# Tuning a minibinder against sporozoite surface protein P36

The target is the 6-Cys domain of sporozoite surface protein P36 from Plasmodium yoelii yoelii.

Target sequence: YIKGCDYGNNQGKYKFLTKPVKYTSNPICEIDAYPGDVVGINCNSYTTKMQGARLEPEGCFAMVYFSILTMKFIKTNVNNIMPNAKYYPDLASHPGNQNSKIFLTSYLLIPNEVDRDILIYCNCSYNGNKGLAIYRIFSTKA

Starting binder: SRRERRREVIRQFKRVEAELIQTNPELNAFLNGEAGGEDEIDYREVLSPEDFERLDRLRREIERLA

Modelled complex:
């Protein structure tokens, strides 16, 4: 299993991520992560329950929402905040339409060196509901 | 310890922030991309004074514990 938020209804069949999230109302999922960890998100539904699900920002984790404790909420490329982070989309996770660059499951490798605490978000949006996934990335520095 | 206390306040900040993002119409519109190509939104401009102070108090505590 990989640390991460699973908003899909696959938790009985495919338990790829450590936190299954019941999608009943604007659920919040929180992940603590450290340098060298892999984290994930799944917004992929194999049933009609989550038909039309989307990651926000599109292309998460390549794009993320970021809070830098300046009282702003920022959409940015993850490599702007962690240059050596690696993004891995699950190529099998797109919804099966011809918008083939939209992946509903993806992973992020956190670099072995993180020099400050980093707070990022991704969103699993479905039918007006927001599944907010929060990733608290802690530095190794005291 | 100071480091552990700081991390706990960071957790509180992130939790309050998440609640406000989910309940504030302008932050929600930004998450939906309805603002077009905007790359940031400023909490001082969109949160009520009370909600801003909830977050800013936590931010100041995080800085105090640095």
């Amino acid at each position: 299993y990989i640390k991460g938020c699973d908003y899909g209804n696959n938790q009985g069949k495919y338990k790829f991520l450590t936190k299954p999230v019941k999608y009943t109302s604007n659920p919040i999922c929180e992940i603590d992560a450290y340098p060298g960890d892999v984290v994930g998100i799944n917004c992929n539904s194999y049933t009609t329950k989550m038909q039309g699900a989307r990651l926000e920002p599109e292309g998460c984790f390549a794009m993320v929402y970021f809070s830098i404790l300046t009282m702003k909420f920022i959409k940015t490329n993850v490599n702007n905040i962690m240059p050596n982070a690696k993004y891995y989309p699950d190529l099998a996770s797109h919804p099966g339409n011809q918008n083939s660059k939209i992946f509903l499951t993806s992973y992020l490798l956190i670099p072995n060196e993180v020099d400050r605490d980093i707070l990022i978000y991704c969103n699993c949006s479905y039918n007006g509901n927001k599944g907010l996934a929060i990733y608290r990335i802690f530095s190794t520095k005291a | 310890s100071r480091r552990e206390r700081r991390r706990e306040v960071i957790r509180q900040f992130k939790r309050v922030e998440a609640e406000l993002i989910q309940t504030n119409p302008e932050l929600n519109a930004f998450l939906n991309g309805e603002a077009g190509g905007e790359d940031e939104i400023d909490y001082r401009e969109v949160l009520s004074p009370e909600d801003f102070e909830r977050l800013d108090r936590l931010r100041r505590e995080i800085e105090r514990l640095a």

All structures and outcomes here come from computation, and none has been measured in the laboratory.

## 1. Mutant A18M

Would A18M disrupt binding to the target?

Prediction: No, binding looks undisturbed. Ala18, in the binder's first helix, only grazes the target. Methionine reaches target Ile28, Glu30 and Ile134, but binder Arg11 loses its salt bridge to target Asp32. Gains and losses may cancel, and the starting design remains the parent.

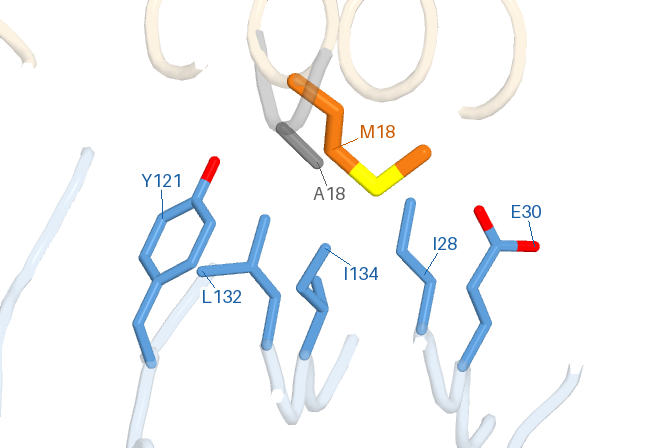
A18M near target Ile28, Glu30 and Ile134, with the old side chain gray, the new one orange and target residues blue. In every panel, a dashed line is a polar contact in that particular model; the text follows the consensus of the predictions, so the two can differ.

## 2. Mutant A18V/N32K

Does A18V/N32K reduce how well the binder holds onto the target?

Prediction: No, the hold is about the same. Valine rests against target Ile28 and Ile134. In the binder's second helix, lysine gives up Asn32's hydrogen bond to target Lys130 and simply lies against that residue. Neither mutation is kept.

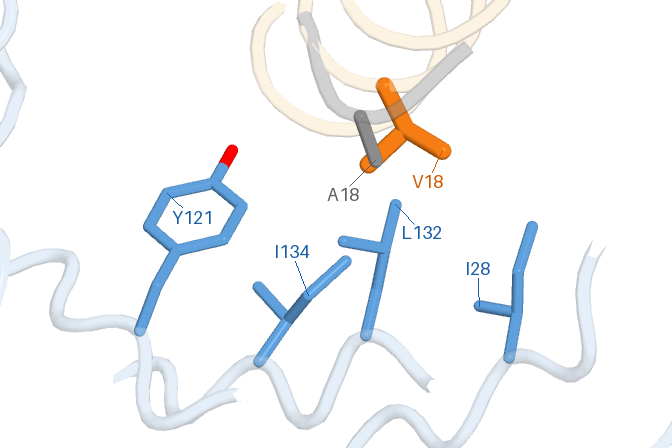
A18V beside target Ile28, Tyr121, Leu132 and Ile134.

## 3. Mutant I10K

How does I10K alter the way the binder recognises the target?

Prediction: Recognition probably worsens. Ile10, in the first helix, packs against target Asp117. Lysine might seem a natural partner for that acid, but the mutant cannot be placed reliably, so no contacts explain the result. Ile10 stays.

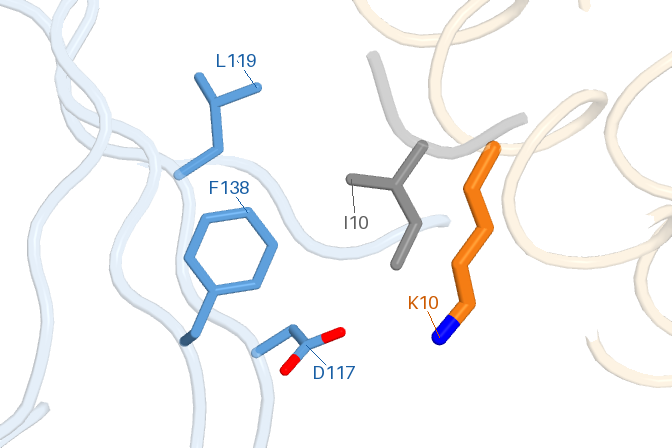
I10K with target Asp117, Leu119 and Phe138.

## 4. Mutant A18N/N32Y

Would A18N/N32Y disrupt binding?

Prediction: Yes, it probably would. Tyrosine lies against target Asn26, Lys130 and Leu132 but forfeits Asn32's hydrogen bond. Binder Asn18 makes little contact and may leave a polar amide poorly satisfied near a largely hydrophobic patch. Either mutation could be responsible, and both are dropped.

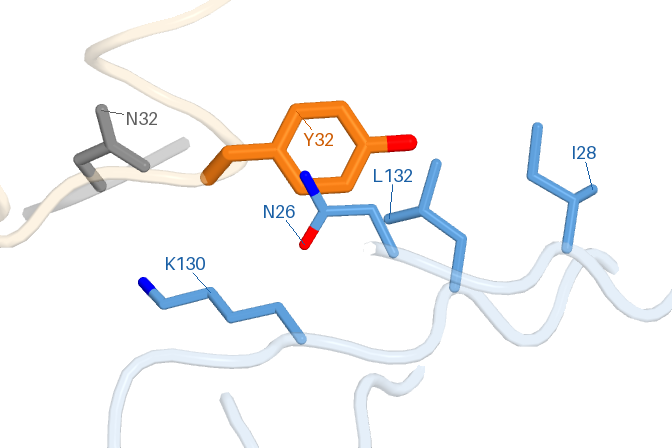
N32Y near target Asn26, Lys130 and Leu132, with the old binder overlaid on the new pose.

## 5. Mutant F30V

Does F30V loosen the binder's hold?

Prediction: Yes, the hold is probably reduced. Phe30, in the second helix, meets the rings of target Tyr65 and Phe73. Valine gains a backbone hydrogen bond to Tyr65 but packs only against Phe73, suggesting that it is too small to cover both rings. The parent keeps Phe30.

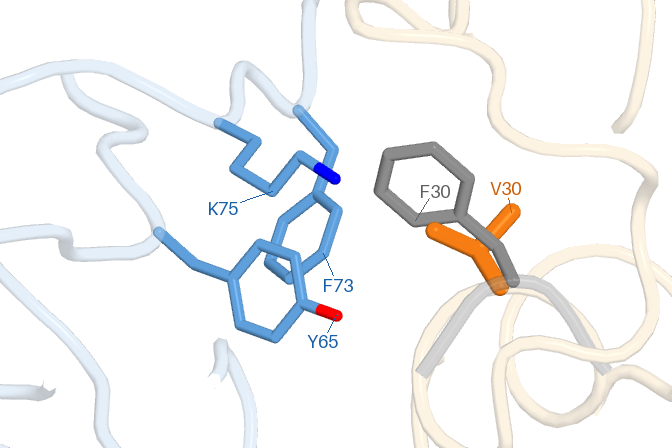
F30V beside target Tyr65, Phe73 and Lys75.

## 6. Mutant K14D

How does K14D alter recognition of the target?

Prediction: Recognition improves greatly. Lys14, in the first helix, lies against target Leu119, Tyr121, Ile134 and the positively charged Arg136. Aspartate keeps these neighbours while adding a hydrogen bond to Tyr121 and a salt bridge to Arg136. The gain may come from those bonds, from removing a long, positive side chain beside an arginine, or from both. This mutant becomes the parent.

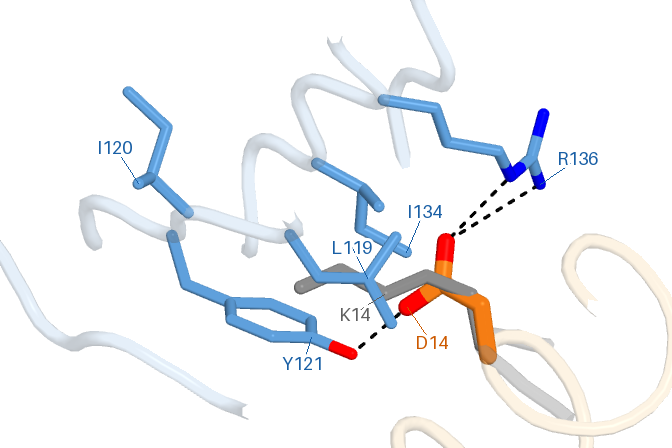
K14D among target Leu119, Tyr121, Ile134 and Arg136.

## 7. Mutant R59K

Would R59K disrupt binding to the target?

Prediction: No, it enhances binding slightly. At this position in the binder's third helix, arginine and lysine both lie against target Leu69 and Met71, so the contacts do not account for the small gain. R59K joins K14D in the parent.

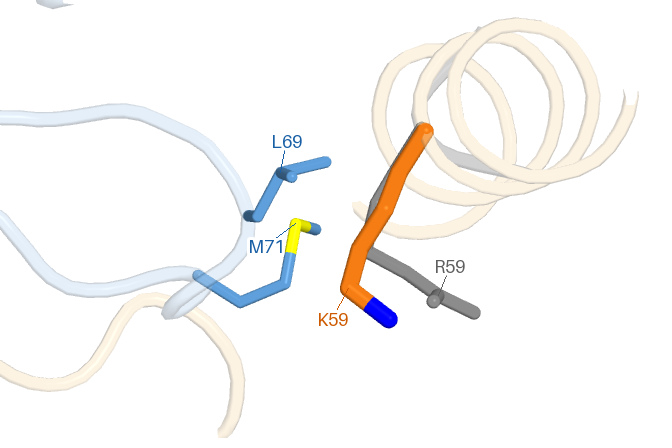
R59K against target Leu69 and Met71.

## 8. Mutant F52I

Does F52I weaken the hold on the target?

Prediction: No, the hold is essentially unaffected. Phe52, in the third helix, presses on target Met71, which isoleucine scarcely reaches. Binder Arg44 picks up contact with that methionine and may compensate. The parent is unchanged.

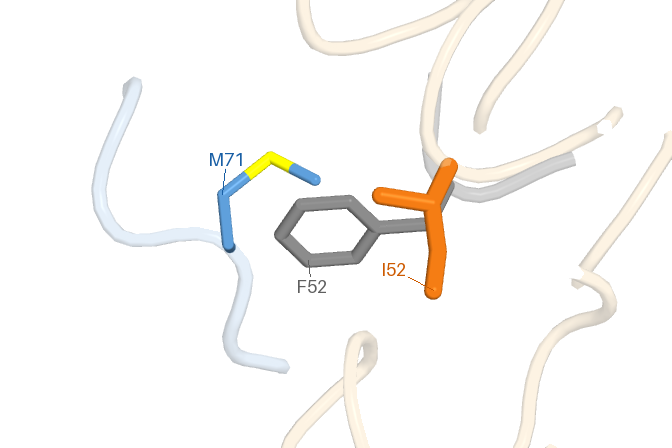
F52I next to target Met71.

## 9. Mutant A18L/K59N

What does A18L/K59N do to recognition?

Prediction: Recognition worsens. Leucine reaches target Ile28, Leu132 and Ile134, and asparagine adds a hydrogen bond to the backbone of target Leu69. However, binder Asp14 now sits near the like charge of target Glu30, and binder Phe13 loses target Met71 and Leu119. These shifts may outweigh the local gains. Neither mutation is kept.

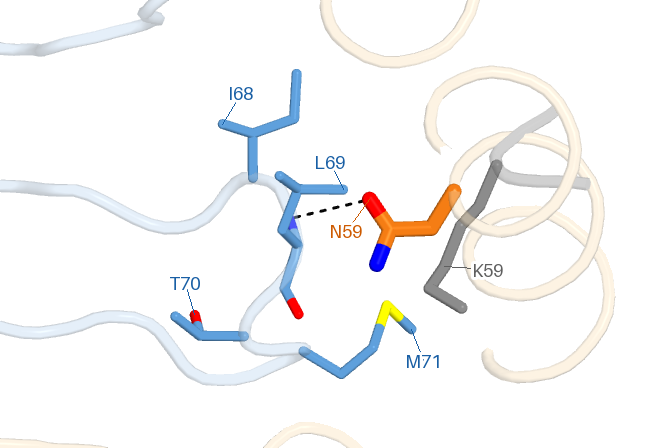
K59N beside target Ile68, Leu69, Thr70 and Met71.

## 10. Mutant A18M

Would A18M disrupt binding now that the parent carries K14D/R59K?

Prediction: Yes, probably. Methionine again meets target Ile28, Glu30 and Ile134, while binder Asp14 stops packing against target Arg136 and lies near Glu30. The same pairing of acids accompanies A18L/K59N, so bulk at position 18 may unsettle the aspartate one helical turn away. Ala18 stays.

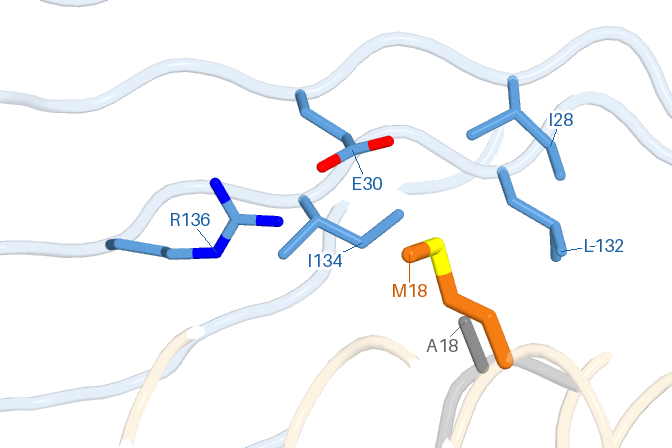
A18M with target Ile28, Glu30, Ile134 and Arg136.

## 11. Mutant R11V

Does R11V reduce the binder's grip?

Prediction: No, the grip is about the same. Arg11, in the first helix, forms a salt bridge with target Asp32 but also sits near the positive target Arg136. Valine removes both the attraction and the repulsion, which may balance out, and still touches Arg136. It is not adopted.

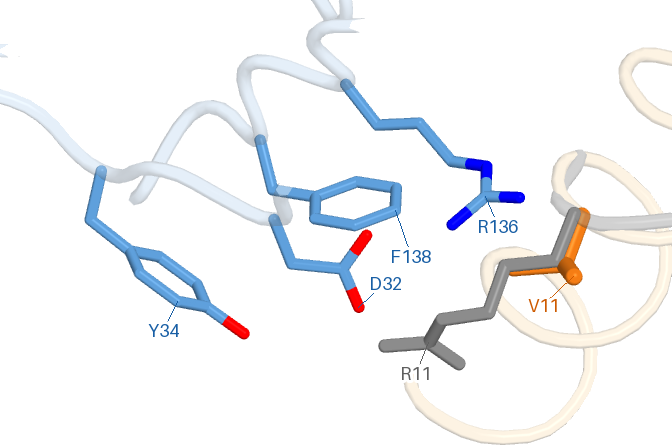
R11V near target Asp32, Arg136 and Phe138.

## 12. Mutant D14A/L31T

How does D14A/L31T change recognition?

Prediction: Recognition improves. Alanine keeps contact with target Leu119 but surrenders the bonds to target Tyr121 and Arg136. In the second helix, threonine preserves Leu31's packing against target Tyr65 and Phe73, loses Asn123 and Leu132, and hydrogen-bonds to target Lys130 through both side chain and backbone.

Neither mutation can be credited alone. Still, the aspartate's salt bridge is dispensable in this setting, which suggests that much of K14D's benefit comes from removing lysine. Both mutations pass into the parent.

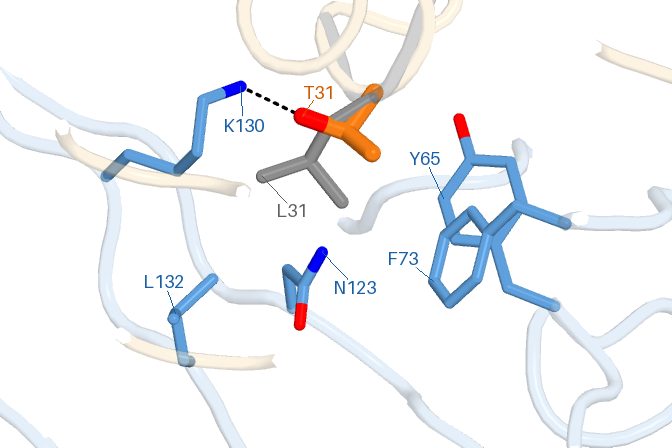
L31T among target Tyr65, Phe73, Asn123, Lys130 and Leu132.

## 13. Mutant R7E/Y43F

Would R7E/Y43F disrupt binding?

Prediction: Yes, binding is weakened. In the first helix, glutamate trades Arg7's hydrogen bond to the backbone of target Ser139 for one to target Tyr34, and binder Arg3 loses its contacts with target Thr140 and Lys141. At binder loop position 43, phenylalanine keeps tyrosine's contacts with target Met71, Lys72 and Phe73. This hints at R7E as the cause, though the missing hydroxyl could also matter. Both are dropped.

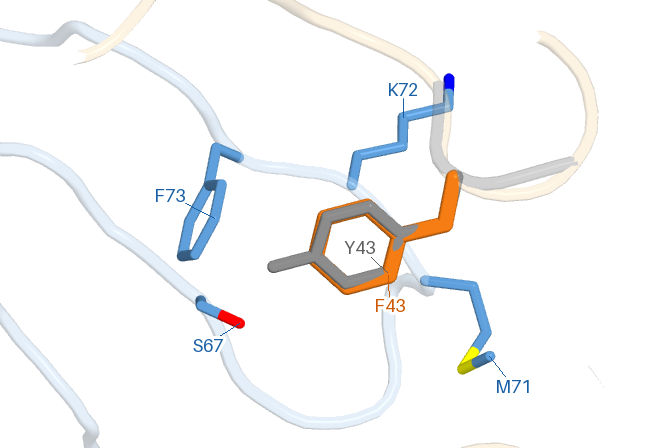
Y43F beside target Ser67, Met71, Lys72 and Phe73.

## 14. Mutant N32S/K59R

Does N32S/K59R loosen the hold on the target?

Prediction: No, the hold is much the same. Serine preserves Asn32's hydrogen bond to target Lys130, and arginine covers target Leu69 and Met71 as lysine does. Each appears to do its predecessor's job, and the parent stands.

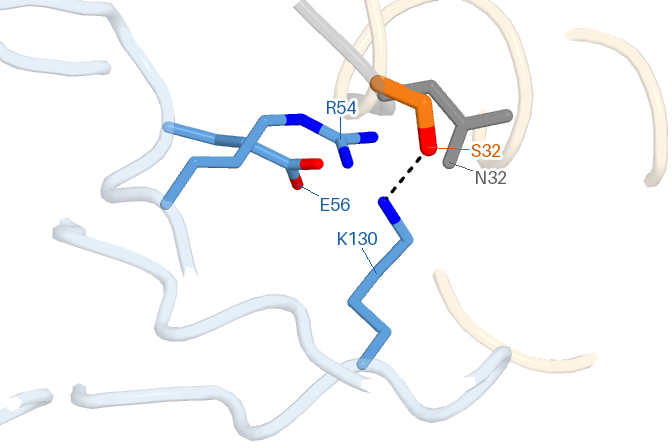
N32S near target Arg54, Glu56 and Lys130.

## 15. Mutant I41V

How does I41V affect recognition?

Prediction: Recognition is essentially unchanged. Ile41, in the binder's short strand, pairs backbone to backbone with target Phe73 and also packs against it. Valine loses the packing but keeps the hydrogen bond, suggesting that the backbone matters more here. The parent retains Ile41.

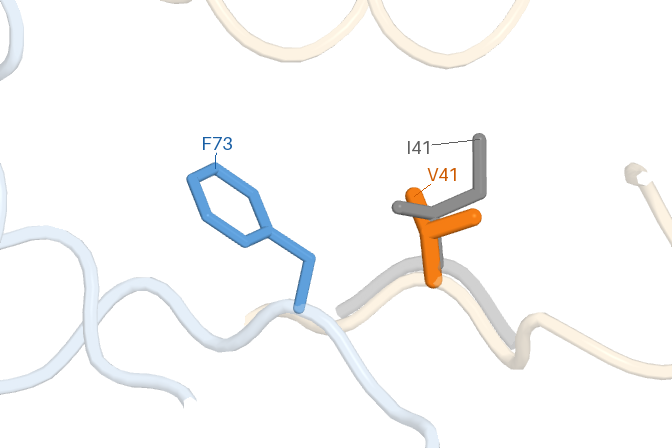
I41V next to target Phe73.

## 16. Mutant T31Y/Y43M

Would T31Y/Y43M disrupt binding to the target?

Prediction: Yes, binding is impaired. Tyrosine at binder position 31 reaches the backbone of target Cys122, Asn123 and Gly131 but loses threonine's hydrogen bonds to target Lys130. Methionine keeps the partners of binder Tyr43 without its ring. Losing either those bonds or the ring may cost more than the new contacts return. Neither mutation is kept.

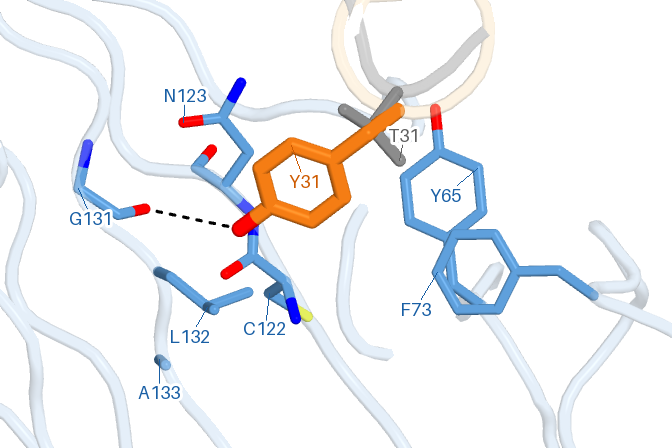
T31Y among target Tyr65, Phe73, Cys122, Asn123 and Gly131.

## 17. Mutant E17L/D56E

Does E17L/D56E reduce how well the binder holds on?

Prediction: Yes, the hold is reduced. Glu17, in the first helix, hydrogen-bonds to target Ser67 and Tyr121. Leucine still packs against target Phe73 and Tyr121 but cannot partner the hydroxyls. Position 56, in the third helix, only brushes target Met71 with either acid, so the lost bonds are the likelier cause, though E17L is not tested alone. The parent stands.

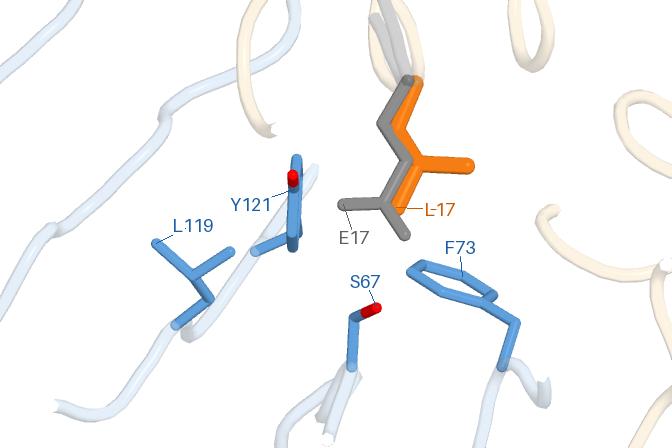
E17L beside target Ser67, Phe73 and Tyr121.

## 18. Mutant K59R

How does K59R by itself alter recognition?

Prediction: Recognition is about the same. The restored arginine lies against target Leu69 and Met71, just as lysine does. Lysine's earlier advantage therefore seems marginal or dependent on the surrounding sequence. Lys59 stays.

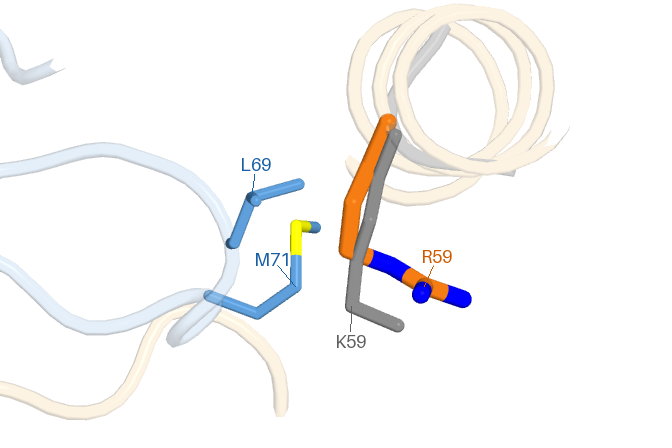
K59R against target Leu69 and Met71.

## 19. Mutant G33Y

Would G33Y disrupt binding?

Prediction: No, binding looks undisturbed. Gly33, in a binder loop, makes a backbone hydrogen bond to target Tyr65. Tyrosine exchanges this for packing and a hydrogen bond with target Lys75, apparently an even trade. It is not carried forward.

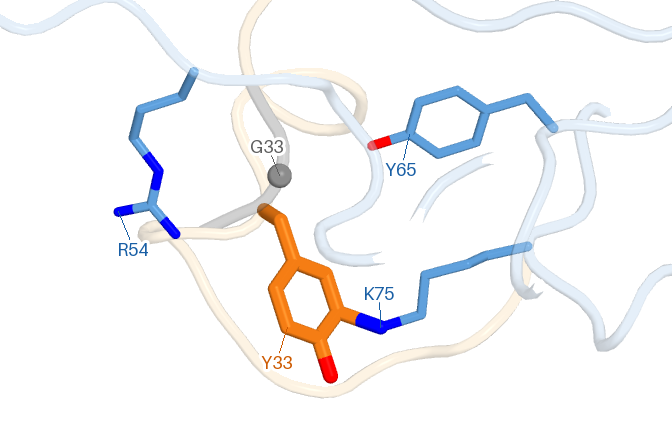
G33Y near target Arg54, Tyr65 and Lys75.

## The best design

The best design is mutant 12, which differs from the start by K14A/L31T/R59K and is predicted to bind far better.

Final sequence: SRRERRREVIRQFARVEAELIQTNPELNAFTNGEAGGEDEIDYREVLSPEDFERLDRLKREIERLA

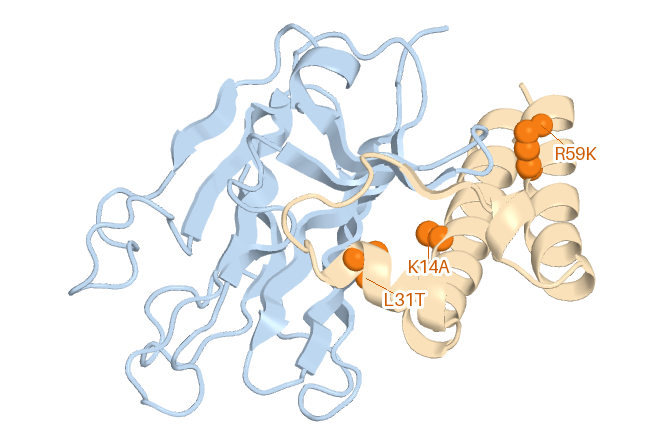
The final complex, with the target pale blue, the binder pale orange and side chains that differ from the start as orange spheres.

## What this target wants from a binder

Along the binder's first helix, the predictions favor a short side chain at position 14, alanine or aspartate, over lysine beside target Arg136. They probably favor hydrophobic Ile10, which finally sits against target Ile68, Leu119 and Phe138. Paired mutations suggest keeping Glu17 to bond with target Ser67 and Tyr121, and Arg7 to reach the backbone of target Ser139. Alanine suffices at position 18, where no mutant with a larger residue improves on its parent.

In the second helix, the predictions lean toward an aromatic residue at 30 to cover target Tyr65 and Phe73, and small hydrogen-bonding residues at 31 and 32 facing target Lys130. Binder residues 39, 41 and 43 pair with the target's backbone, and tyrosine remains the safest choice at 43. In the third helix, either lysine or arginine at 59 suits target Leu69 and Met71. Positions 11, 33, 41 and 52 tolerate the replacements tried.

The predictions argue against lysine at 14 and probably at 10, and they counsel caution about shrinking Phe30, crowding position 18 beside Asp14, or trading the hydrogen bonds at 17 and 31 for hydrophobic bulk.